Interviewer: The target is the DUF3791 domain-containing protein from Clostridium, and the binder is a 74-residue minibinder.
Target sequence: MCIEDNIIQLQVIMSSYLITRWRITPKTFIEKDEKYNILRYIRLCYEPFHLTGEEGIAEDIEEFIRERGGDI
Starting binder: PLSPAQRRRIEERIRRMARRLVRQLRAAGFTDPTDLARLLRAFVGQQLDHTPPEEQPEAAEALRELGERIIRAA

Predicted complex (target, then binder):
């Protein structure tokens, strides 16, 4: 399994986790990703993120969104 | 420029990755064909960051073709 496959797997895992954590729908998650580039952020941070648990990654993503003027 | 054989290899690699991605996204709850197509478009931009510049047009086209197929199949 190449590094790209591992990154995509993390992006998918976090998509499902964040949908549950934020109590939103899949469609709303897609809208937030289009606005804040969440999946791209996960890719850019793959090195530290794949060594971190889902909760810690989610907290980092939430701070990232807040810094860009967004709310959950 | 890329040879026809090189283009085919790039397209096949991208299609395999995209097919796996769609399977994973459906399992995660993204079952609406329009939602799947939107997510694939998001991955097209990211894929360009990880693809050598000479391969980018074929990679983007392969992902776009899969998105269209998903929508048609719905």
């Amino acid at each position: 399994m190449c590094i790209e496959d591992n990154i995509i797997q993390l992006q998918v895992i976090m998509s499902s986790y964040l949908i549950t954590r934020w109590r939103i729908t899949p469609k709303t998650f897609i809208e937030k990703d289009e606005k804040y580039n969440i999946l791209r952020y996960i890719r850019l941070c793959y090195e530290p993120f794949h060594l971190t648990g889902e909760e810690g990654i989610a907290e980092d993503i939430e701070e990232f969104i807040r810094e860009r003027g967004g709310d959950i | 420029p890329l040879s026809p054989a090189q283009r085919r290899r790039i397209e096949e690699r991208i299609r395999r990755m995209a097919r796996r991605l769609v399977r994973q996204l459906r399992a995660a709850g993204f079952t609406d064909p329009t939602d799947l197509a939107r997510l694939l478009r998001a991955f097209v931009g990211q894929q360009l960051d990880h693809t050598p510049p000479e391969e980018q047009p074929e990679a983007a086209e392969a992902l776009r073709e899969l998105g269209e197929r998903i929508i048609r199949a719905a």
Nobody has measured binding here: the structures and the effects of every change are what a structure prediction model computes. The first step is Phe30Asn, in a loop of the binder. How does it fare?

Designer: It comes out behind in the prediction, so the starting design remains the baseline. Binder Phe30 sits among the target's Ser15, Ile19, Pro26, Phe29 and Ile30, a largely greasy patch. Asparagine is smaller and polar, so it probably offers that patch much less. The model does not settle on a reliable placement for the variant, so its new contacts cannot be read.

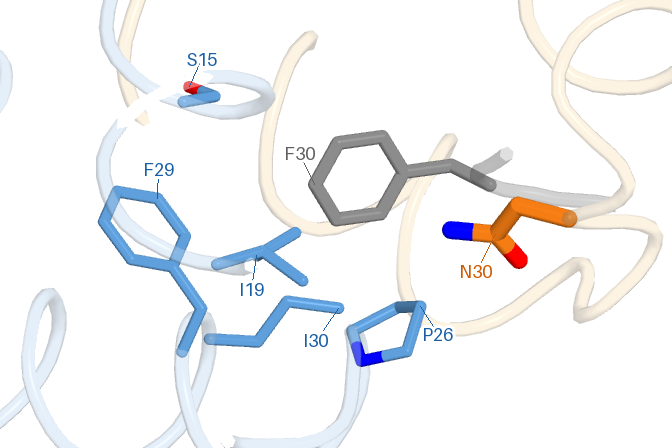
Close-up of Phe30Asn on the binder, laid onto the earlier design's pose, with the old side chain in gray, the new one in orange and target residues Ser15, Ile19, Pro26, Phe29 and Ile30 in blue. In every panel, a dashed line is a polar contact in that particular model; the discussion ignores those that don't recur across predictions.

Interviewer: The next substitution is Arg38Glu, in the binder's second helix. It swaps a positive charge for a negative one. What happens?

Designer: This one is predicted to bind worse, and the baseline does not change. Arg38 forms a salt bridge with target Glu34 and lies against target Ile30, although it also has a like charge, target Lys27, close by. Glutamate might be expected to please Lys27, but it would face Glu34 with the same charge. Losing that attraction is a likely reason for the setback, though the variant's own pose is too uncertain to confirm it.

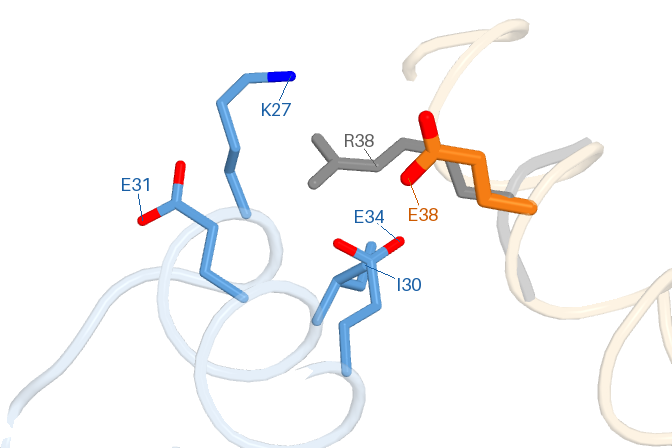
Close-up of Arg38Glu on the binder, laid onto the earlier design's pose, with target residues Lys27, Ile30, Glu31 and Glu34.

Interviewer: Still in the second helix, Ala42Thr adds a little bulk and a hydroxyl group. Does it matter?

Designer: It is predicted to be helpful, and the design carrying it becomes the baseline. The contacts are modest. Ala42 only just reaches target Asp33, while Thr42 grazes both Asp33 and Leu39. The slightly larger side chain may gain a little from touching Leu39, but such light contacts do not fully account for the improvement.

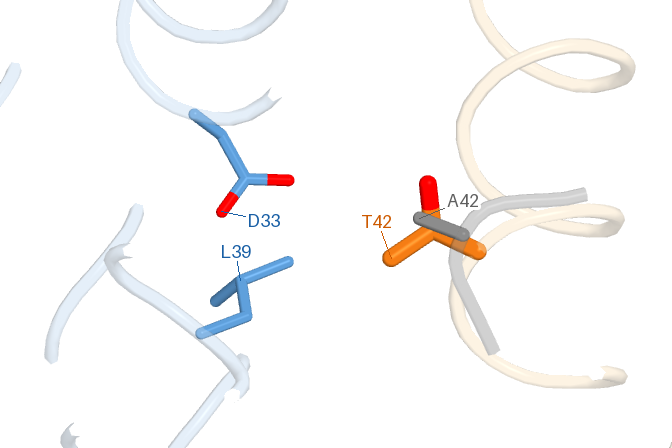
Close-up of Ala42Thr on the binder, with target residues Asp33 and Leu39.

Interviewer: Back to position 30, now on the new baseline. Phe30Trp keeps an aromatic ring but makes it larger. Is that tolerated?

Designer: No, it comes out behind in the prediction, and the baseline stands. The phenylalanine it replaces touches target Ser15, Ile19, Pro26, Phe29 and Ile30. Tryptophan is also aromatic and largely greasy, so polarity is an unlikely culprit; its extra size may simply suit the site less well. With no dependable pose for the variant, that remains a guess.

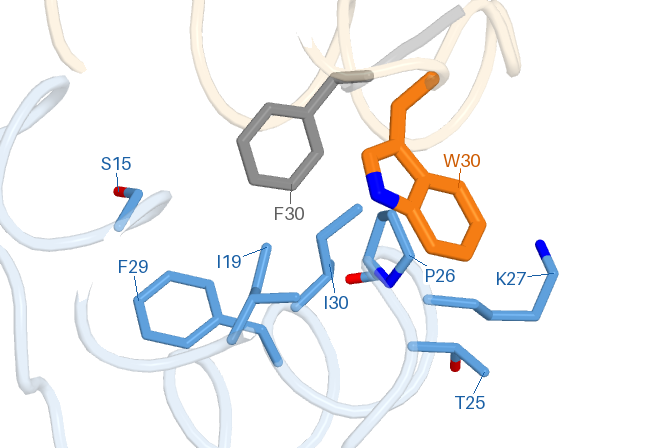
Close-up of Phe30Trp on the binder, laid onto the earlier design's pose, with target residues Ser15, Ile19, Thr25, Pro26, Lys27, Phe29 and Ile30.

Interviewer: And Phe30Leu, which stays greasy but gives up the ring?

Designer: That is predicted to bind much worse, so Phe30 stays in the baseline. The same five target residues surround the position, and again the model gives no placement firm enough to show what leucine touches. Leucine is hydrophobic, so grease alone does not seem to be enough here. Taken with the asparagine and tryptophan steps, the result suggests that this pocket favors an aromatic ring of phenylalanine's size.

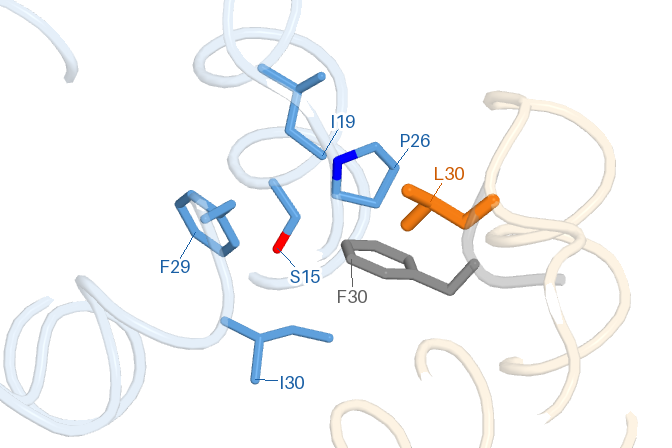
Close-up of Phe30Leu on the binder, with target residues Ser15, Ile19, Pro26, Phe29 and Ile30.

Interviewer: The next step moves to the first helix. Arg20Ala removes a charged side chain entirely. What does the prediction say?

Designer: It is predicted to be harmless, with no real difference from the baseline, which is kept. Arg20 makes a salt bridge with target Asp5, and alanine has no steady contact with the target at all. Elsewhere, binder His50 picks up a hydrogen bond to target Glu4, which may offset some of the loss. Either way, a visible salt bridge is not necessarily one that the predicted binding depends on.

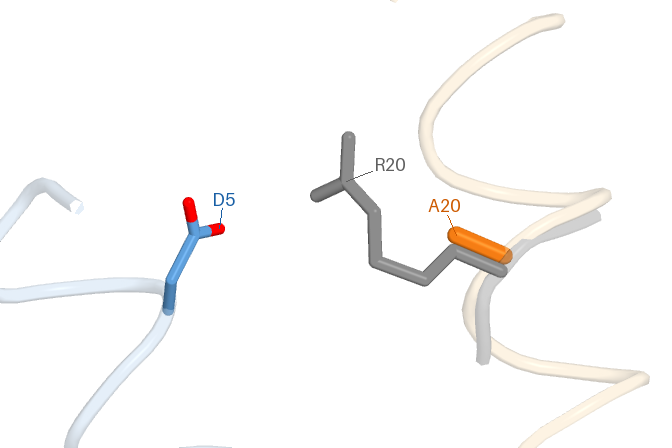
Close-up of Arg20Ala on the binder, with target residue Asp5.

Interviewer: Asp35Asn, in the second helix, is a subtle substitution: nearly the same shape, but no negative charge. Does it pass?

Designer: Far from it: the variant is predicted to bind much worse, and the baseline keeps Asp35. That aspartate forms a salt bridge with target Lys27 and also rests against Lys27 and Ile30. Asparagine is close in size, so the missing charge is the natural suspect. The variant's pose is not reliable enough to show which contacts survive.

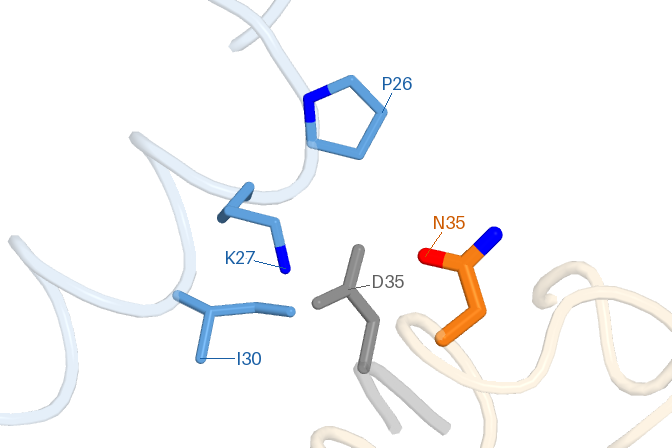
Close-up of Asp35Asn on the binder, laid onto the earlier design's pose, with target residues Pro26, Lys27 and Ile30.

Interviewer: Further along the same helix, Gln46Ser shortens a polar side chain. How does that come out?

Designer: Behind the baseline, which therefore stays as it is. Gln46 hydrogen-bonds to target Gln11 and Arg43, and lies against Arg43 as well. Serine is also polar but considerably shorter, so it probably cannot cover the same ground. What it does instead is unclear, because the model is unsure of the pose.

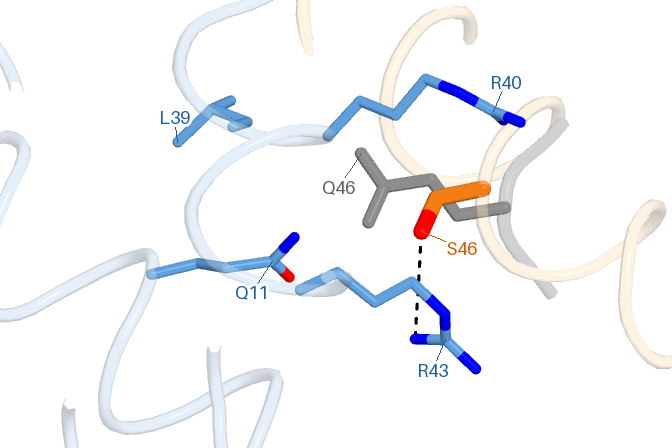
Close-up of Gln46Ser on the binder, with target residues Gln11, Leu39, Arg40 and Arg43.

Interviewer: Ala28Gln, near the end of the first helix, goes the other way, from small to long and polar. Is the extra reach useful?

Designer: It is predicted to bind worse, and Ala28 is retained, even though the contacts look richer. Alanine makes only slight contact with target Val12 and Ser16. Glutamine lies firmly against both and adds a hydrogen bond to Ser16. Nothing in those contacts explains the drop, so this is a case where more contact does not mean a better predicted design.

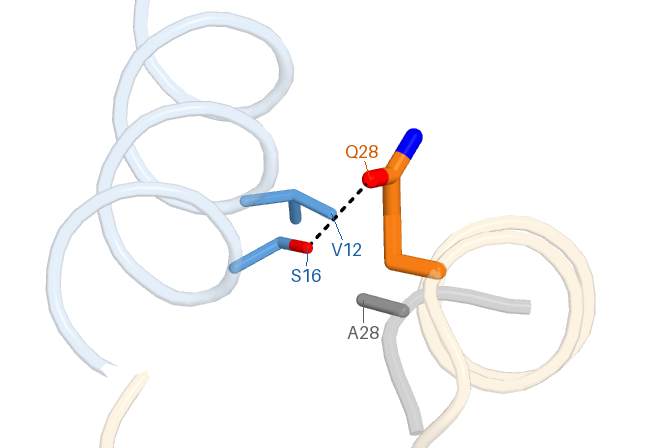
Close-up of Ala28Gln on the binder, with target residues Val12 and Ser16.

Interviewer: Now two substitutions arrive together: Asp35Gln + Ile71Val, the second of them in the third helix. What is the verdict on the pair?

Designer: The pair comes out behind in the prediction, leaving the baseline untouched. Asp35 again gives up its salt bridge with target Lys27, since glutamine is longer but uncharged. Ile71 has no steady contact with the target, and valine is a mild change. The lost charge may well matter, but the two effects cannot be separated here, and the variant has no trustworthy pose.

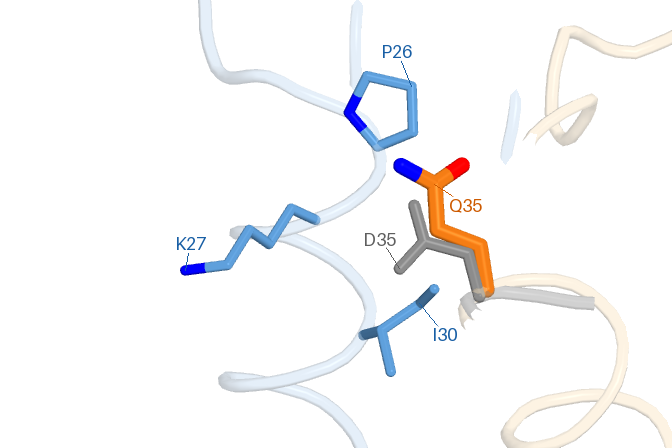
Close-up of Asp35Gln on the binder, from the step that also carries Ile71Val, with target residues Pro26, Lys27 and Ile30.

Interviewer: Asp35Ser tests the same position alone, with a small polar side chain. Does small size help?

Designer: It is predicted to be strongly harmful, and aspartate stays. Serine, like asparagine, cannot supply the negative charge that meets target Lys27, and it is shorter too. The new contacts cannot be read with confidence. Still, every replacement tried at 35 removes the charge and falls behind, which fits the idea that the acid itself is what counts.

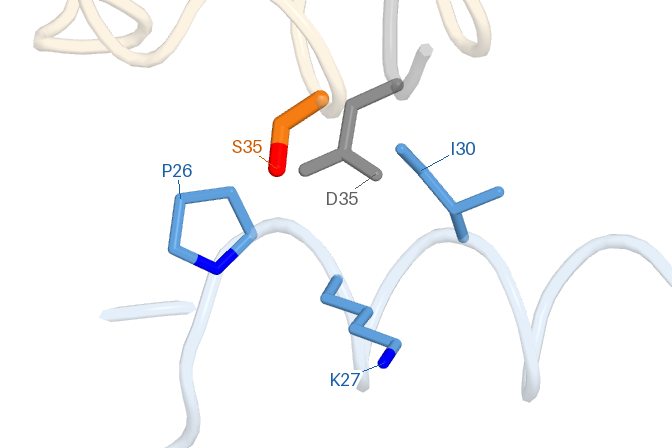
Close-up of Asp35Ser on the binder, with target residues Pro26, Lys27 and Ile30.

Interviewer: Phe43Ile, in the second helix, trades an aromatic ring for a smaller, branched aliphatic side chain. Given what happens at Phe30, what should a reader expect?

Designer: Not the same result: this substitution comes out far ahead in the prediction and becomes part of the baseline. Phe43 touches target Ile8, Gln11 and Leu39; Ile43 keeps Ile8 and Leu39 and lets go of Gln11. A compact aliphatic side chain may simply suit these two aliphatic neighbors better. Elsewhere, binder Gln46 now rests on target Arg40, while Phe30 loses its touch with target Phe29. The contact list alone would not predict so large a gain.

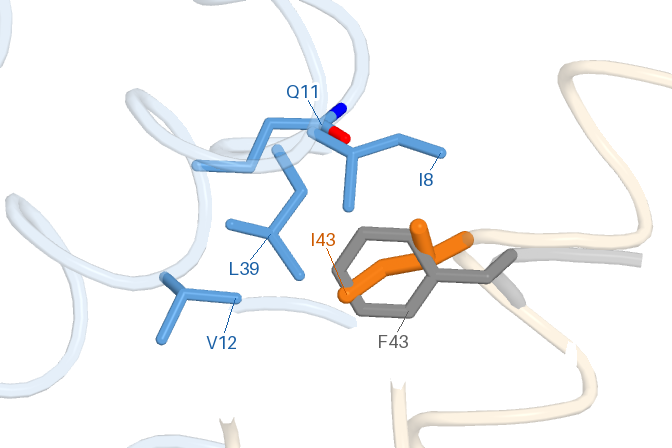
Close-up of Phe43Ile on the binder, with target residues Ile8, Gln11, Val12 and Leu39.

Interviewer: Another double step follows, Gln46Leu + Asp49Glu, both in the second helix. One swaps polar for greasy, the other lengthens an acid. Where does it land?

Designer: The pair is predicted to bind better, and both changes are carried forward. Gln46 hydrogen-bonds to target Gln11 and Arg43 and rests on Arg40 and Arg43; Leu46 gives up those bonds and lies on Leu39 and Arg40 instead. At 49, the salt bridge with target Arg40 persists with the longer acid. Binder Met17 also gains contact with target Ile8. Greasy contact with Leu39 may contribute, but no step separates the two substitutions, so neither can claim the credit.

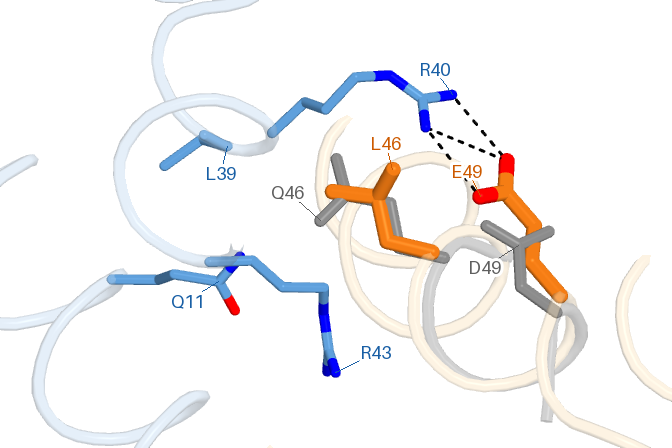
Close-up of Gln46Leu + Asp49Glu on the binder, with target residues Gln11, Leu39, Arg40 and Arg43.

Interviewer: Leu21Val, in the first helix, trims a greasy side chain slightly. Does the prediction notice?

Designer: Hardly; it is predicted to be harmless, and the baseline keeps Leu21. The leucine makes faint contact with target Ile8 and Val12, while valine sits more firmly on Ile8 alone. Around it, binder Arg20 gains contact with target Asp5 and Gln47 a hydrogen bond to Arg43, but Asp35 loses some of its contact with Lys27. Both side chains are hydrophobic, which probably explains why so little changes overall.

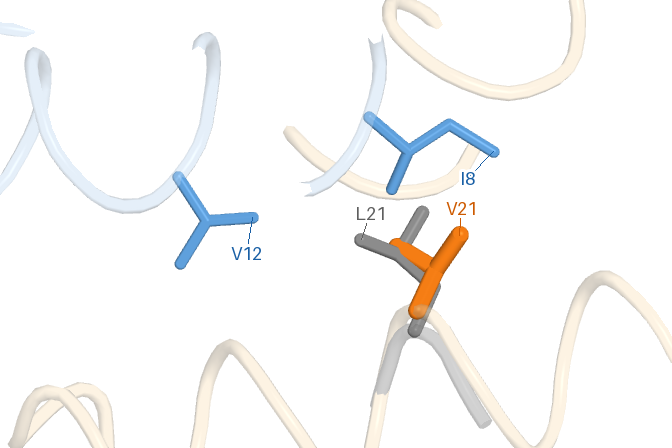
Close-up of Leu21Val on the binder, with target residues Ile8 and Val12.

Interviewer: Leu48Ile, in the second helix, keeps the same atoms but branches them differently. What comes of it?

Designer: It comes out ahead in the prediction, and Ile48 joins the baseline. Neither side chain has a steady contact with the target, so any benefit must be indirect. The visible change is next door: binder Gln47 gains hydrogen bonds to target Glu4, to both its backbone and its side chain, and now touches Ile8. Whether the substitution causes that shift is not something the contacts can settle.

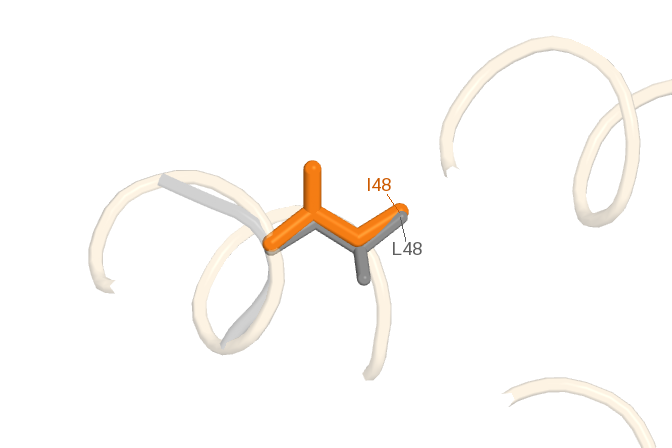
Close-up of Leu48Ile on the binder, where no target residue is close enough to be drawn.

Interviewer: Leu25Gln puts a polar side chain into the first helix. How is that received?

Designer: Badly: it is predicted to bind much worse, and Leu25 remains. The leucine rests against target Val12, and the glutamine has no steady contact with the target. A greasy side chain naturally suits a greasy neighbor, so the added polarity is a reasonable explanation. The salt bridge between binder Arg20 and target Asp5 disappears as well, but Arg20Ala shows that its loss need not be costly.

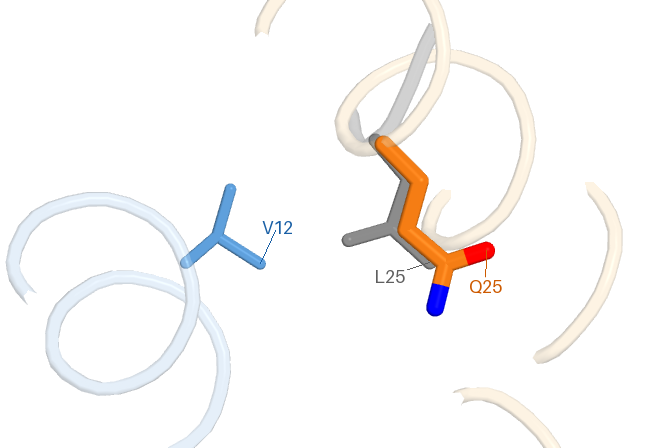
Close-up of Leu25Gln on the binder, with target residue Val12.

Interviewer: Pro1His changes the very first residue of the binder. Does the terminus have a say?

Designer: Apparently not; the variant is predicted to bind about as well as the baseline, which is left alone. Neither proline nor histidine has a steady contact with the target. With no part in the interface before or after, a neutral outcome is unsurprising.

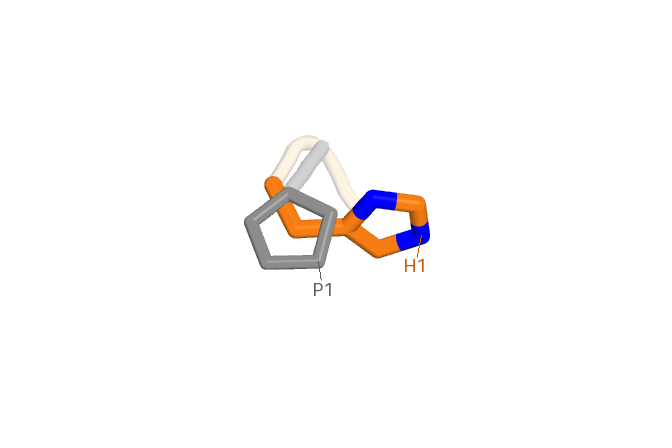
Close-up of Pro1His on the binder, where no target residue is close enough to be drawn.

Interviewer: Gln47Arg, back in the second helix, introduces a positive charge. Is it an upgrade?

Designer: Neither an upgrade nor a loss: it is predicted to be harmless, and Gln47 stays. The glutamine hydrogen-bonds to target Glu4 and Arg43 and touches Ile8. Arginine keeps hold of Glu4, now through a salt bridge, but drops Arg43 and Ile8, and binder His50 loses its contact with Arg43. The attraction to Glu4 may roughly balance what is given up.

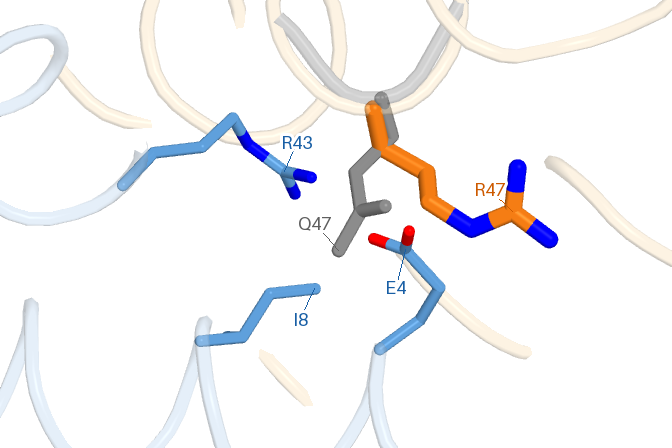
Close-up of Gln47Arg on the binder, with target residues Glu4, Ile8 and Arg43.

Interviewer: Ala28Arg returns to a position where glutamine falls behind. What does a longer, charged side chain do there?

Designer: It makes no real difference in the prediction, so the baseline still carries Ala28. Arginine lies against target Val12, Ile13 and Ser16, far more than alanine's slight touch on Val12 and Ser16, yet the added contact brings no predicted gain. Why arginine is tolerated and glutamine is not, the contacts do not say.

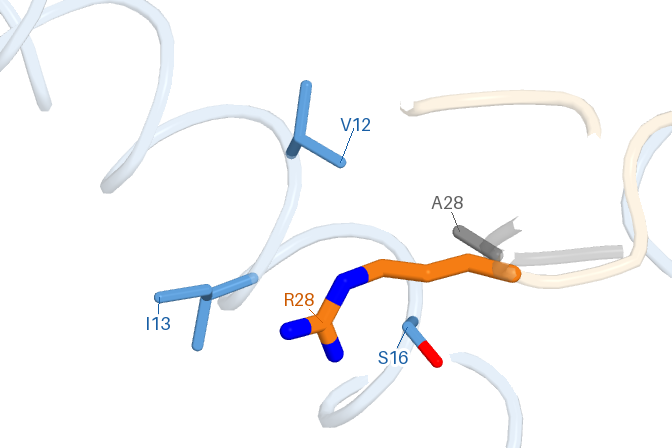
Close-up of Ala28Arg on the binder, with target residues Val12, Ile13 and Ser16.

Interviewer: Which design stands as the best overall?

Designer: The one carried forward since Leu48Ile. It differs from the start by Ala42Thr, Phe43Ile, Gln46Leu, Leu48Ile and Asp49Glu, all in the second helix, and is predicted to bind far better than the starting design.
Final binder: PLSPAQRRRIEERIRRMARRLVRQLRAAGFTDPTDLARLLRTIVGLQIEHTPPEEQPEAAEALRELGERIIRAA

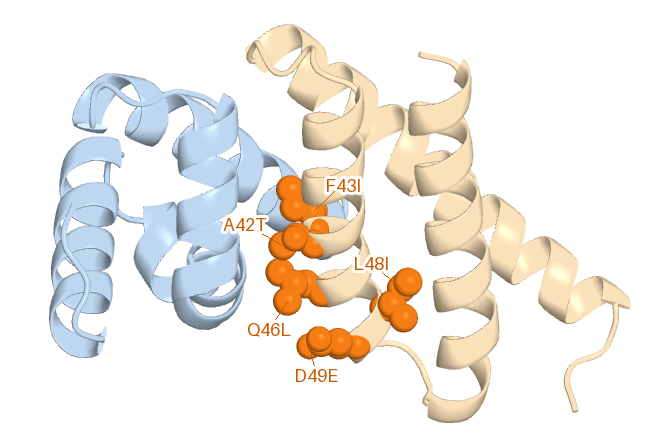
The whole final complex, with the target in pale blue, the binder in pale orange and the side chains that differ from the start shown as orange spheres.

Interviewer: What, then, does this target want from a binder?

Designer: The predictions favor a greasy core framed by well-placed charges. At binder position 30, they favor phenylalanine in the pocket around target Ser15, Ile19 and Pro26; a polar, a larger aromatic and an aliphatic replacement all fall behind. Position 25 favors leucine against target Val12, with glutamine a poor substitute. Position 43 favors isoleucine over phenylalanine, between target Ile8 and Leu39, so one greasy site's preference does not carry over to another.

Among the charges, position 35 favors an acid facing target Lys27, since each uncharged replacement falls behind, though glutamine is tried only alongside another change. Position 38 favors arginine, near target Glu34, over a reversed charge. Position 49 keeps an acid opposite target Arg40. Its longer form arrives together with leucine at 46, so the gain belongs to the pair, while serine at 46 does worse than glutamine.

Not every contact deserves defending. The salt bridge from Arg20 appears dispensable, positions 1 and 21 tolerate the changes tried, and position 47 accepts glutamine or arginine near target Glu4. Position 28 gains nothing from longer side chains, despite their extra contacts. Small changes at 42 and 48 are predicted to help for reasons the contacts leave largely open.

What to avoid, on these predictions, is removing the charge at 35, reversing it at 38, putting polar groups at 25 or 30, or counting contacts as if each were worth the same.